A nanobody against a ZSWIM7 homolog from Oppia nitens, one mutation at a time

The target was the zinc finger SWIM domain-containing protein 7 homolog (isoform X1) from the mite Oppia nitens, and the sequence used may be one domain of it. The binder was a nanobody of 114 residues. Both chains are numbered sequentially from their first residue.

Target sequence: MTSNCVQQLLEVLIEKIVKNDNKIADEVMENLVALFDTEMIEALELLDSDNVSKIVSNNNCRHIYQVESGEKSKTRPGRYFCLIDANYCSCDHFRKSLSDDSVLFCKHLIACKLSIAINSFKTITKTNEEMNDLWTKHILI

Starting nanobody sequence: QVQLVETGGGLVQPGGSLRLSCTASGFRIHYLRTTWYRQAPGKQRELVAVIRGISGITNYTDSVRGRFTISRDNTKNMVYLQMNSLKPEDTAVYYCNVGSNKSWGQGTQVTVSS

Predicted starting complex, target first:
Amino acid sequence: MTSNCVQQLLEVLIEKIVKNDNKIADEVMENLVALFDTEMIEALELLDSDNVSKIVSNNNCRHIYQVESGEKSKTRPGRYFCLIDANYCSCDHFRKSLSDDSVLFCKHLIACKLSIAINSFKTITKTNEEMNDLWTKHILI
Amino acid sequence: QVQLVETGGGLVQPGGSLRLSCTASGFRIHYLRTTWYRQAPGKQRELVAVIRGISGITNYTDSVRGRFTISRDNTKNMVYLQMNSLKPEDTAVYYCNVGSNKSWGQGTQVTVSS
Repeated sequence: MTSNCVQQLLEVLIEKIVKNDNKIADEVMENLVALFDTEMIEALELLDSDNVSKIVSNNNCRHIYQVESGEKSKTRPGRYFCLIDANYCSCDHFRKSLSDDSVLFCKHLIACKLSIAINSFKTITKTNEEMNDLWTKHILI
Repeated sequence: QVQLVETGGGLVQPGGSLRLSCTASGFRIHYLRTTWYRQAPGKQRELVAVIRGISGITNYTDSVRGRFTISRDNTKNMVYLQMNSLKPEDTAVYYCNVGSNKSWGQGTQVTVSS
């Protein structure tokens, strides 16, 4: 299944959640698990741990999503940043998938998209200077 | 339609026990966390206990830790709150919630008095 096909199917499933009062029905959940397998299971853990935050600038002109490792599921906790409109994540798994064309979505990006669809994320306000620092350190490297 | 129904409340003496049940329809509880909240008269609704969906990891507010136990039965699609050593300050309406659902049901009344 190509990355374009997976993205289109995910968008259909997200739309069903939004149209279902931001709730994930059994059918939609089963399709998400079938589509993403292990990455979906790990994304659900991130959602349950309140590890997804929307970071907004104090003038409300910019935003970025942050995903934290709330559990020690691998080696250590980390902070990862997602650009939803660009389908981008700063994690190594996502960046490696771009060169291999083998992984379409990482757990962080899936968690962000679902947290938006079910309207379940923390909001953190930062100054423009703090936002510039985050962008420079994690996106523009 | 996603629905949650709370049952098992009642009147009990201090030191007594109750088991609350949260029954889900329209979705499976093992994917998303279930949280018990309570609201005492004249107070804000507060978190009591949580069980995560996939991992099953539990957590509790300090005032109930060691006295209350959250658990689930995936086969019956139910979540339980076992409440032991009940105190008058545990008197409240108890609500369950799954995932980020912001809809609140009727809840179940727990009253602890001598």

Nothing described here was made or tested in a laboratory: the structures are computed models, and the effects on binding are predictions.

The starting nanobody sat mainly on helical parts of the target. The site had two characters. One was greasy, formed by the target's Met29, Val33, Ile41 and Leu44. The other was acidic, with the target's Asp26, Glu45, Asp48 and Asp50 around it. In the binder, Tyr31 (CDR1) and Ile54 (CDR2) covered the greasy part. Arg33 (CDR1) reached the acidic part, where it formed a salt bridge with Asp50 and hydrogen bonds with Asp48. Near the edge, Asn101 (CDR3) packed against the target's Lys23. Each mutant below was compared with the best design up to that point, called the reference; at first, this was the starting nanobody.

The first mutant was L32Y/G53I. In the reference, Leu32 of CDR1 made only slight contact with the target's Met29, Leu44 and Asp48, while the backbone of Gly53 in CDR2 hydrogen-bonded to Asp48. Versus the reference, L32Y/G53I was probably the weaker binder, so neither mutation was kept. The model did not place the new residues reliably. One possible reason is that a bulky isoleucine had too little room where glycine had lain close to the target.

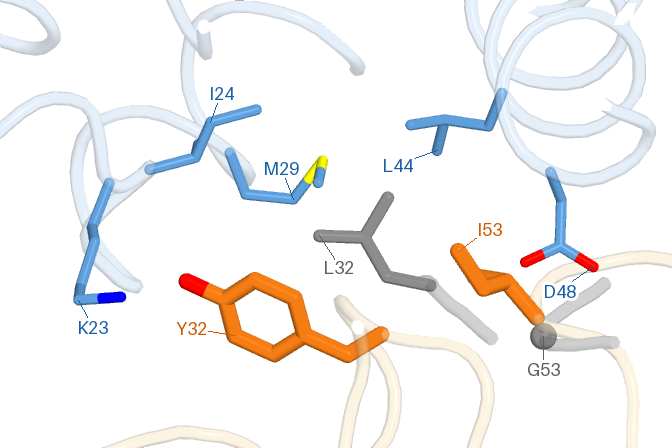
Close-up of L32Y/G53I, with the old side chains in gray, the new ones in orange and the target's Lys23, Ile24, Met29, Leu44 and Asp48 in blue. In every panel, a dashed line is a polar contact in that particular model; the text counts only contacts that most of the models share.

Next came F27Y/R33H, both in CDR1. The backbone of Phe27 hydrogen-bonded to the target's Asp26. Arg33 packed on Asp48, hydrogen-bonded with it through both backbone and side chain, and formed the salt bridge with Asp50. The F27Y/R33H pair seemed to diminish the predicted affinity, and the reference stayed as it was. The new contacts could not be read with confidence. Histidine is smaller than arginine and mostly uncharged at neutral pH, so a weakened attraction to the two aspartates is a plausible cause.

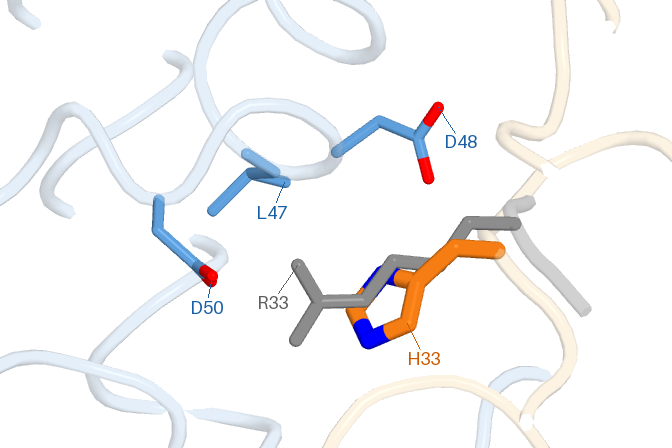
Close-up of R33H beside the target's Leu47, Asp48 and Asp50.

The Y31W/I54L mutant changed both residues on the greasy patch. Tyr31 packed on the target's Met29, Val33 and Leu44, and Ile54 on Ile41, Leu44 and Glu45. With these mutations, binding was predicted to deteriorate versus the reference, which was retained. The model gave no dependable position for either new side chain, and leucine is so similar to isoleucine in size and polarity that the contacts offer no clear explanation.

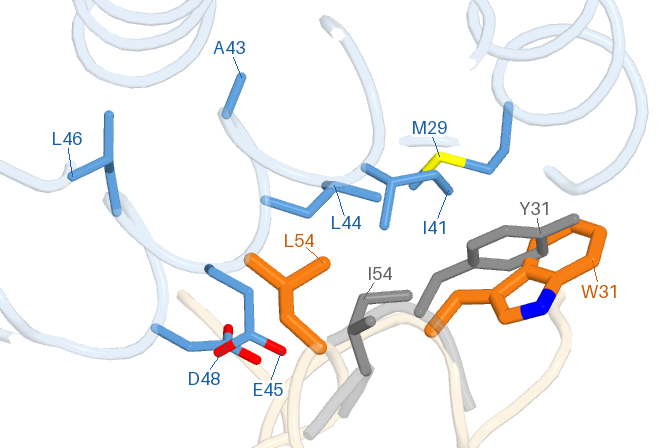
Close-up of Y31W/I54L, laid onto the earlier design's pose, with the target's Met29, Ile41, Ala43, Leu44, Glu45, Leu46 and Asp48.

In Y31W/K102S, the same tryptophan was paired with a CDR3 mutation. Tyr31 had the contacts just described, whereas Lys102 had no steady contact with the target. The Y31W/K102S mutant was likely to bind the target more avidly than the reference, and it became the new reference, carrying both mutations forward. Trp31 packed on the same three residues, Met29, Val33 and Leu44, and Ser102 still touched nothing steadily. The larger aromatic surface of tryptophan may have helped, though the two mutations were not separated. Since Y31W was also present in the preceding mutant, I54L is the likelier source of that mutant's predicted loss.

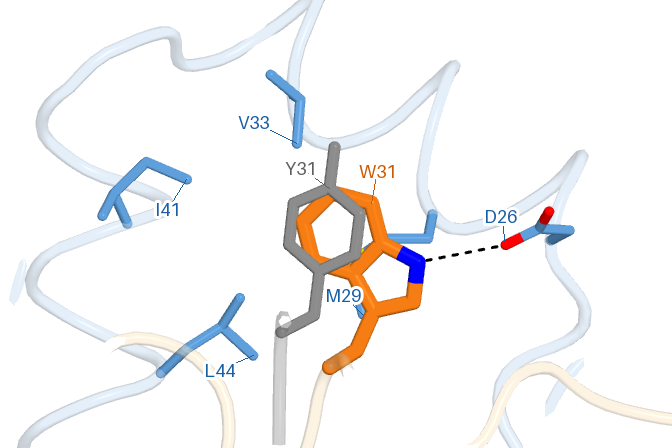
Close-up of Y31W near the target's Asp26, Met29, Val33, Ile41 and Leu44.

The R28L/W31F/I54Y mutant altered three contact residues. Arg28 packed on the target's Asp26, Trp31 on Met29, Val33 and Leu44, and Ile54 on Ile41, Leu44 and Glu45. Carrying these mutations, the binder was predicted to form a much weaker interaction with the target than the reference did, and none was adopted. No new contacts could be assigned reliably. Losing the positive charge facing Asp26 may have contributed, but the three changes cannot be told apart.

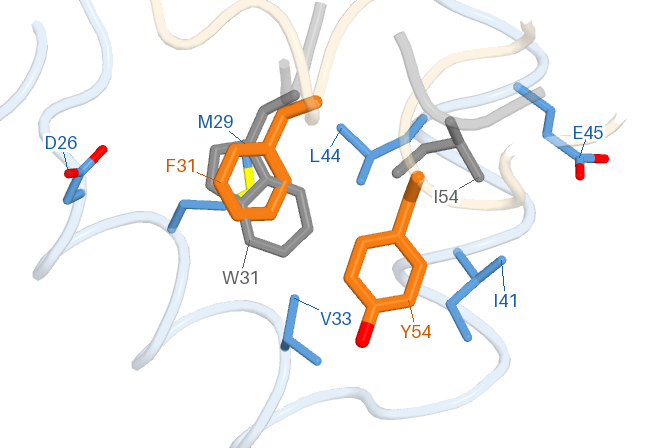
Close-up of W31F and I54Y with the target's Asp26, Met29, Val33, Ile41, Leu44 and Glu45.

R28G/R33W/S100T removed two arginines and altered CDR3. Arg28 packed on Asp26, Arg33 held Asp48 and Asp50 as before, and Ser100 lightly touched the target's Asn119 and Ser120. There was reason to expect that R28G/R33W/S100T made binding to the target far weaker, so the reference did not change. The new residues had no trustworthy placement. The simplest inference is electrostatic: two positive charges had been taken away from an acidic surface.

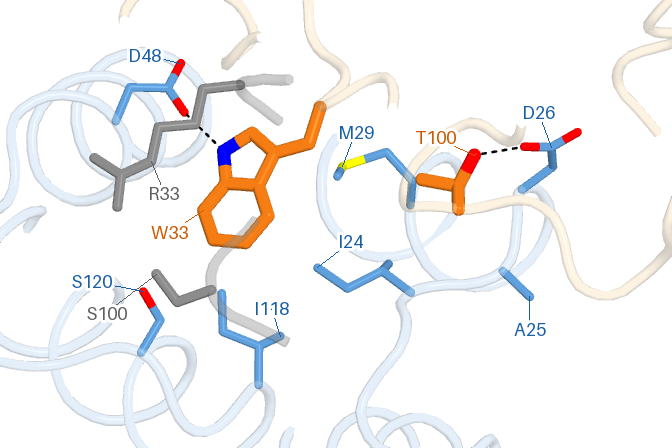
Close-up of R33W and S100T with the target's Ile24, Ala25, Asp26, Met29, Asp48, Ile118 and Ser120.

G53S/S55D affected two neighbors in CDR2. The backbone of Gly53 hydrogen-bonded to the target's Asp48, and that of Ser55 to Glu45. Versus the reference, G53S/S55D was probably a far weaker binder, and it was set aside. The model was not confident about the new contacts. Aspartate at position 55 would have brought a negative charge close to the target's Glu45, so repulsion is a reasonable suspicion.

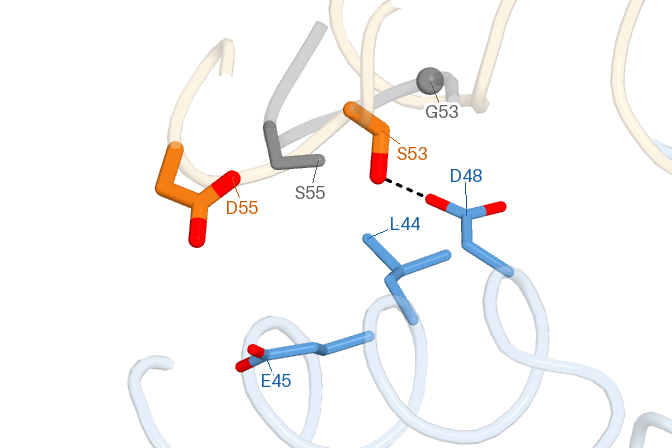
Close-up of G53S/S55D with the target's Leu44, Glu45 and Asp48.

The S55G/V98T/S100N mutant made three modest changes. The backbone of Ser55 hydrogen-bonded to Glu45, the backbone of Val98 in CDR3 to Lys23, and Ser100 brushed Asn119 and Ser120. S55G/V98T/S100N seemed to leave the predicted affinity about intact, and the reference was not replaced. Gly55 lost steady contact, Thr98 only grazed Lys23, and Asn100 touched the same two residues as lightly as serine had. Perhaps the lost hydrogen bonds contributed little, or another change offset them.

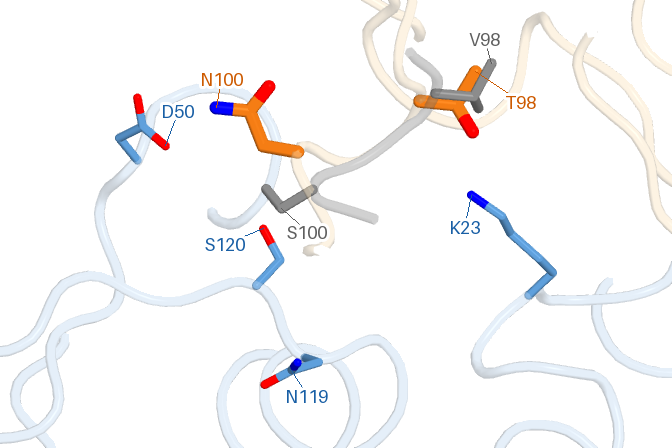
Close-up of V98T and S100N with the target's Lys23, Asp50, Asn119 and Ser120.

R33V/G53E returned to two positions at the acidic patch. Arg33 had its hydrogen bonds to Asp48 and its salt bridge with Asp50, and the backbone of Gly53 also hydrogen-bonded to Asp48. For R33V/G53E, binding was predicted to deteriorate greatly versus the reference, which stood. No reliable new contacts emerged. The charge balance offers a likely reason, since a positive residue was lost and a negative one added beside the target's aspartates.

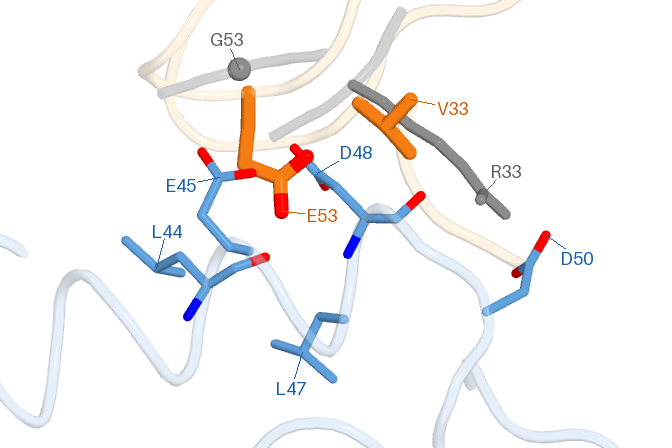
Close-up of R33V/G53E, laid onto the earlier design's pose, with the target's Leu44, Glu45, Leu47, Asp48 and Asp50.

In R28W/S100I, two polar residues became hydrophobic ones. Arg28 packed on Asp26, and Ser100 had only its faint contact with Asn119 and Ser120. The R28W/S100I mutant was likely to bind the target less avidly than the reference, and neither mutation was carried on. Trp28 still packed on Asp26 and gained a hydrogen bond to it, and Ile100 packed on Ser120, but Arg33 no longer packed on Asp48. These contacts do not clearly account for the predicted loss.

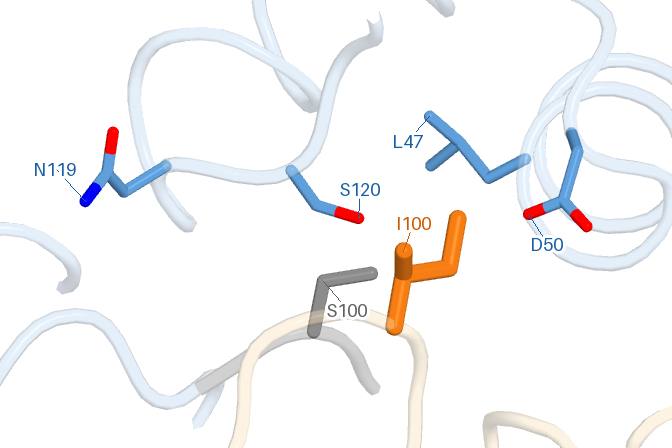
Close-up of S100I with the target's Leu47, Asp50, Asn119 and Ser120.

R52S/I54R changed CDR2. Arg52 packed on the target's Asp48 and Ser49 and hydrogen-bonded to Ser49, while Ile54 packed on Ile41, Leu44 and Glu45. Carrying R52S/I54R, the binder was predicted to form a far weaker interaction with the target than the reference did, and the mutations were dropped. Neither new side chain was placed with confidence. A charged arginine is poorly suited to the greasy surface of Ile41 and Leu44, which may explain part of the result.

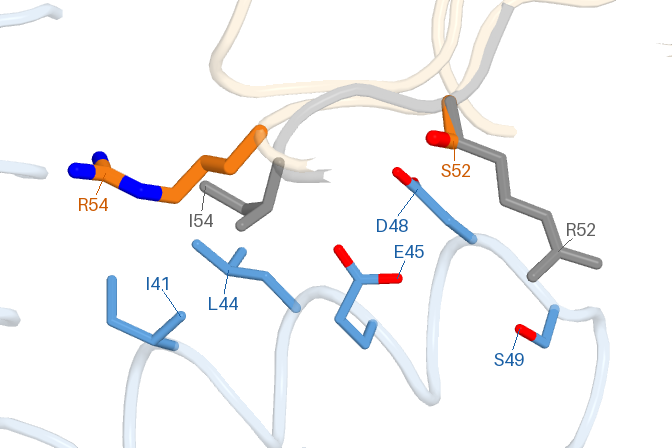
Close-up of R52S/I54R, laid onto the earlier design's pose, with the target's Ile41, Leu44, Glu45, Asp48 and Ser49.

I54T/S100F/N101G combined one CDR2 mutation with two in CDR3. Ile54 had its usual greasy contacts, Ser100 barely met Asn119 and Ser120, and Asn101 packed on Lys23. There was reason to expect that I54T/S100F/N101G made binding to the target stronger, and all three mutations entered the new reference. Phe100 packed on the target's Leu47, Ile118 and Ser120. Thr54 kept Ile41 and Leu44 and hydrogen-bonded to Glu45, while Gly101 only skimmed Lys23. Elsewhere, Phe27 now packed on Ile24, Arg52 formed a salt bridge with Glu45, and Ser55 gained a hydrogen bond to Glu45. The large hydrophobic surface of phenylalanine is a likely contributor, but the mutations were not tried singly.

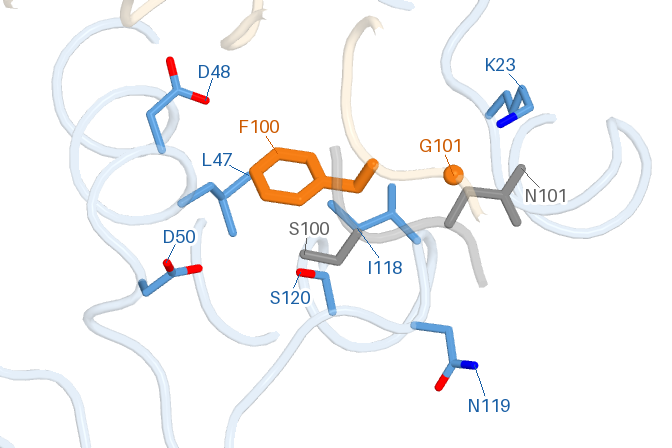
Close-up of S100F/N101G with the target's Lys23, Leu47, Asp48, Asp50, Ile118, Asn119 and Ser120.

L32W/R52H placed two aromatic residues at the interface. Leu32 packed on Met29, and Arg52 packed on Asp48 and Ser49 besides its salt bridge with Glu45. Versus the reference, L32W/R52H was probably an equally good binder, and the reference was left unchanged. Trp32 packed on Ile24 as well as Met29. His52 packed on Glu45, Asp48 and Ser49 and hydrogen-bonded to Glu45. Phe100 also gained packing on Asp48, but Phe27 lost Ile24 and Thr54 lost its hydrogen bond to Glu45. Gains and losses may simply have offset each other.

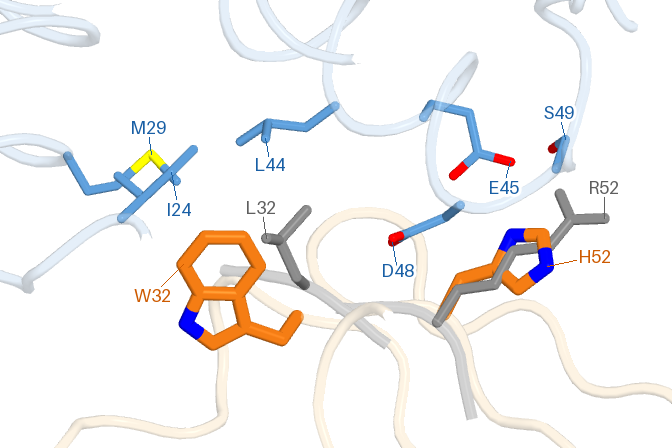
Close-up of L32W/R52H with the target's Ile24, Met29, Leu44, Glu45, Asp48 and Ser49.

F27M/L32F changed two hydrophobic residues of CDR1. Phe27 packed on the target's Ile24, and Leu32 on Met29. F27M/L32F seemed to diminish the predicted affinity, and the reference was kept. Met27 made only passing contact with Ile24 and Asp26, whereas Phe32 packed on Ile24, Met29 and Leu44. Position 32 thus gained contacts in a mutant predicted to be weaker, and the contacts alone do not settle why.

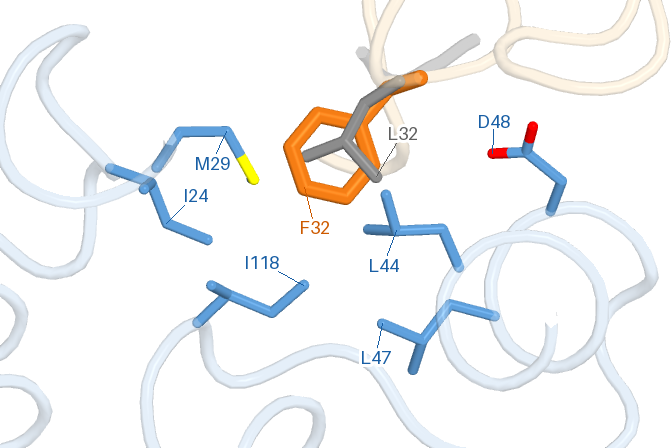
Close-up of L32F with the target's Ile24, Met29, Leu44, Leu47, Asp48 and Ile118.

T54I/G99K restored the original isoleucine in CDR2 and put a lysine in CDR3. Thr54 packed on Ile41 and Leu44 and hydrogen-bonded to Glu45, and Gly99 had no steady contact. With T54I/G99K, binding was predicted to improve over the reference, and both mutations were carried forward. Ile54 packed again on Ile41, Leu44 and Glu45. Lys99 formed a salt bridge with the target's Asp50, packed on Leu47 and Asp48, and hydrogen-bonded to Ser120. Some contacts of Phe27, Arg52 and Ser55 disappeared, while Val2, Gly26 and Leu32 gained some. The new positive charge near Asp50 is a reasonable explanation, although T54I may have shared in the effect.

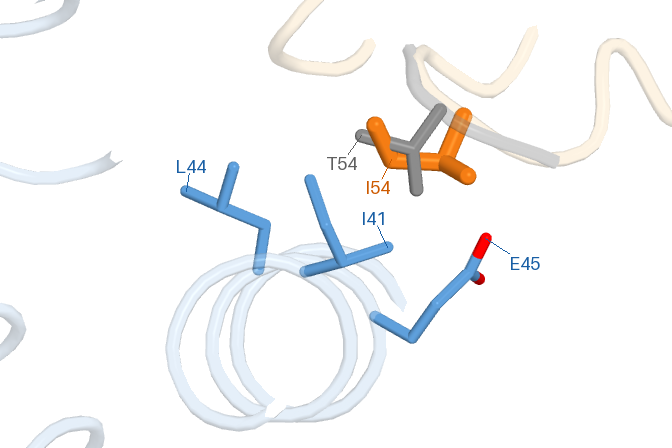
Close-up of T54I with the target's Ile41, Leu44 and Glu45.

I54F/S103K enlarged the CDR2 residue and added a charge in CDR3. Ile54 packed on Ile41, Leu44 and Glu45, and Ser103 grazed Lys23. The I54F/S103K mutant was likely to bind the target far less avidly than the reference, which remained in place. Phe54 packed on Ile41 alone, Lys103 slightly touched Asp21, and the backbone hydrogen bond between Gly101 and the target's Asn22 was lost. Phenylalanine may have been too large to fit this spot as isoleucine did.

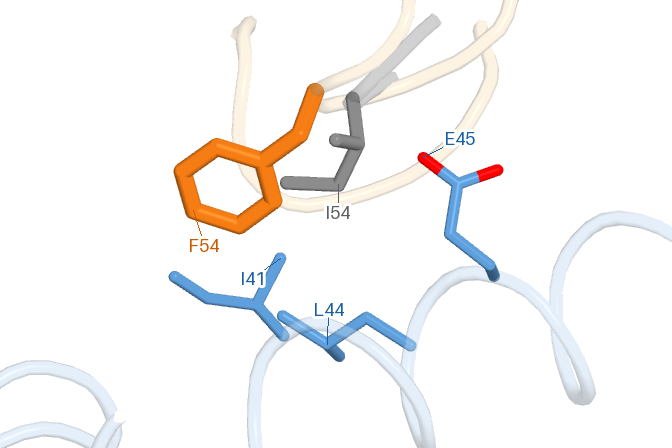
Close-up of I54F with the target's Ile41, Leu44 and Glu45.

R33G/S55R removed one arginine and introduced another. Arg33 had its hydrogen bonds to Asp48 and its salt bridge with Asp50, and the backbone of Ser55 hydrogen-bonded to Glu45. Carrying R33G/S55R, the binder was predicted to form a far weaker interaction with the target than the reference did, and it was not adopted. The model gave no firm new contacts. Glycine has no side chain with which to replace the salt bridge, a likely part of the loss.

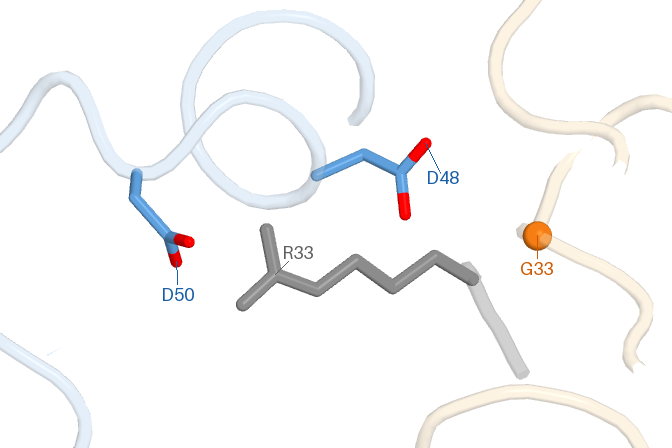
Close-up of R33G with the target's Asp48 and Asp50.

The best design was therefore the reference set by T54I/G99K. It differed from the starting nanobody by Y31W, G99K, S100F, N101G and K102S, and was predicted to bind far more strongly, with moderate confidence in its modelled interface.

Final nanobody sequence: QVQLVETGGGLVQPGGSLRLSCTASGFRIHWLRTTWYRQAPGKQRELVAVIRGISGITNYTDSVRGRFTISRDNTKNMVYLQMNSLKPEDTAVYYCNVKFGSSWGQGTQVTVSS

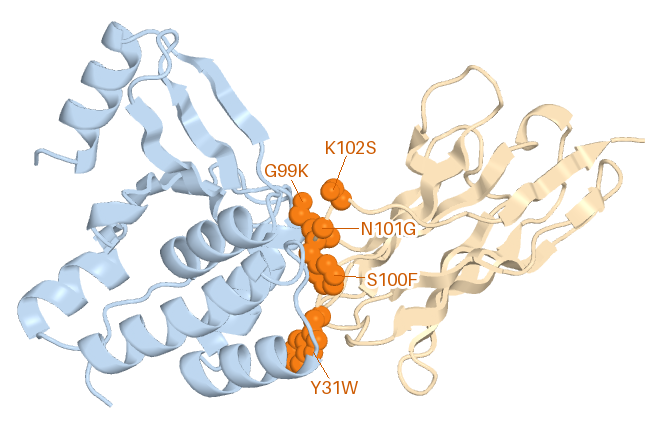
The whole final complex, with the target in pale blue, the binder in pale orange and the side chains that differ from the start as orange spheres.

Taken together, the predictions favor a binder that matches both characters of this site. For the greasy patch of Met29, Val33, Ile41 and Leu44, they favor a large aromatic residue at position 31, with tryptophan in the best design, and a mid-sized hydrophobic one at 54. Isoleucine served best there; leucine, tyrosine, phenylalanine and arginine all appeared in weaker mutants, while threonine was acceptable in one improved combination. For Asp48 and Asp50, they favor arginine at 33: histidine, tryptophan, valine and glycine all accompanied predicted losses, though always alongside other mutations. Lysine at 99 appears to add a second useful positive charge.

At position 100, phenylalanine came with a gain by reaching Leu47 and Ile118, while smaller residues brought none. Position 53 is best left as glycine, since isoleucine, serine and glutamate all coincided with losses. Position 55 seems to want something small and uncharged: glycine was tolerated, but aspartate and arginine were not. Arginine at 28 is also the safer choice facing Asp26, although its replacements were never tested alone. Above all, the predictions advise against adding negative charge beside the target's acidic residues, or putting charge or excess bulk at position 54.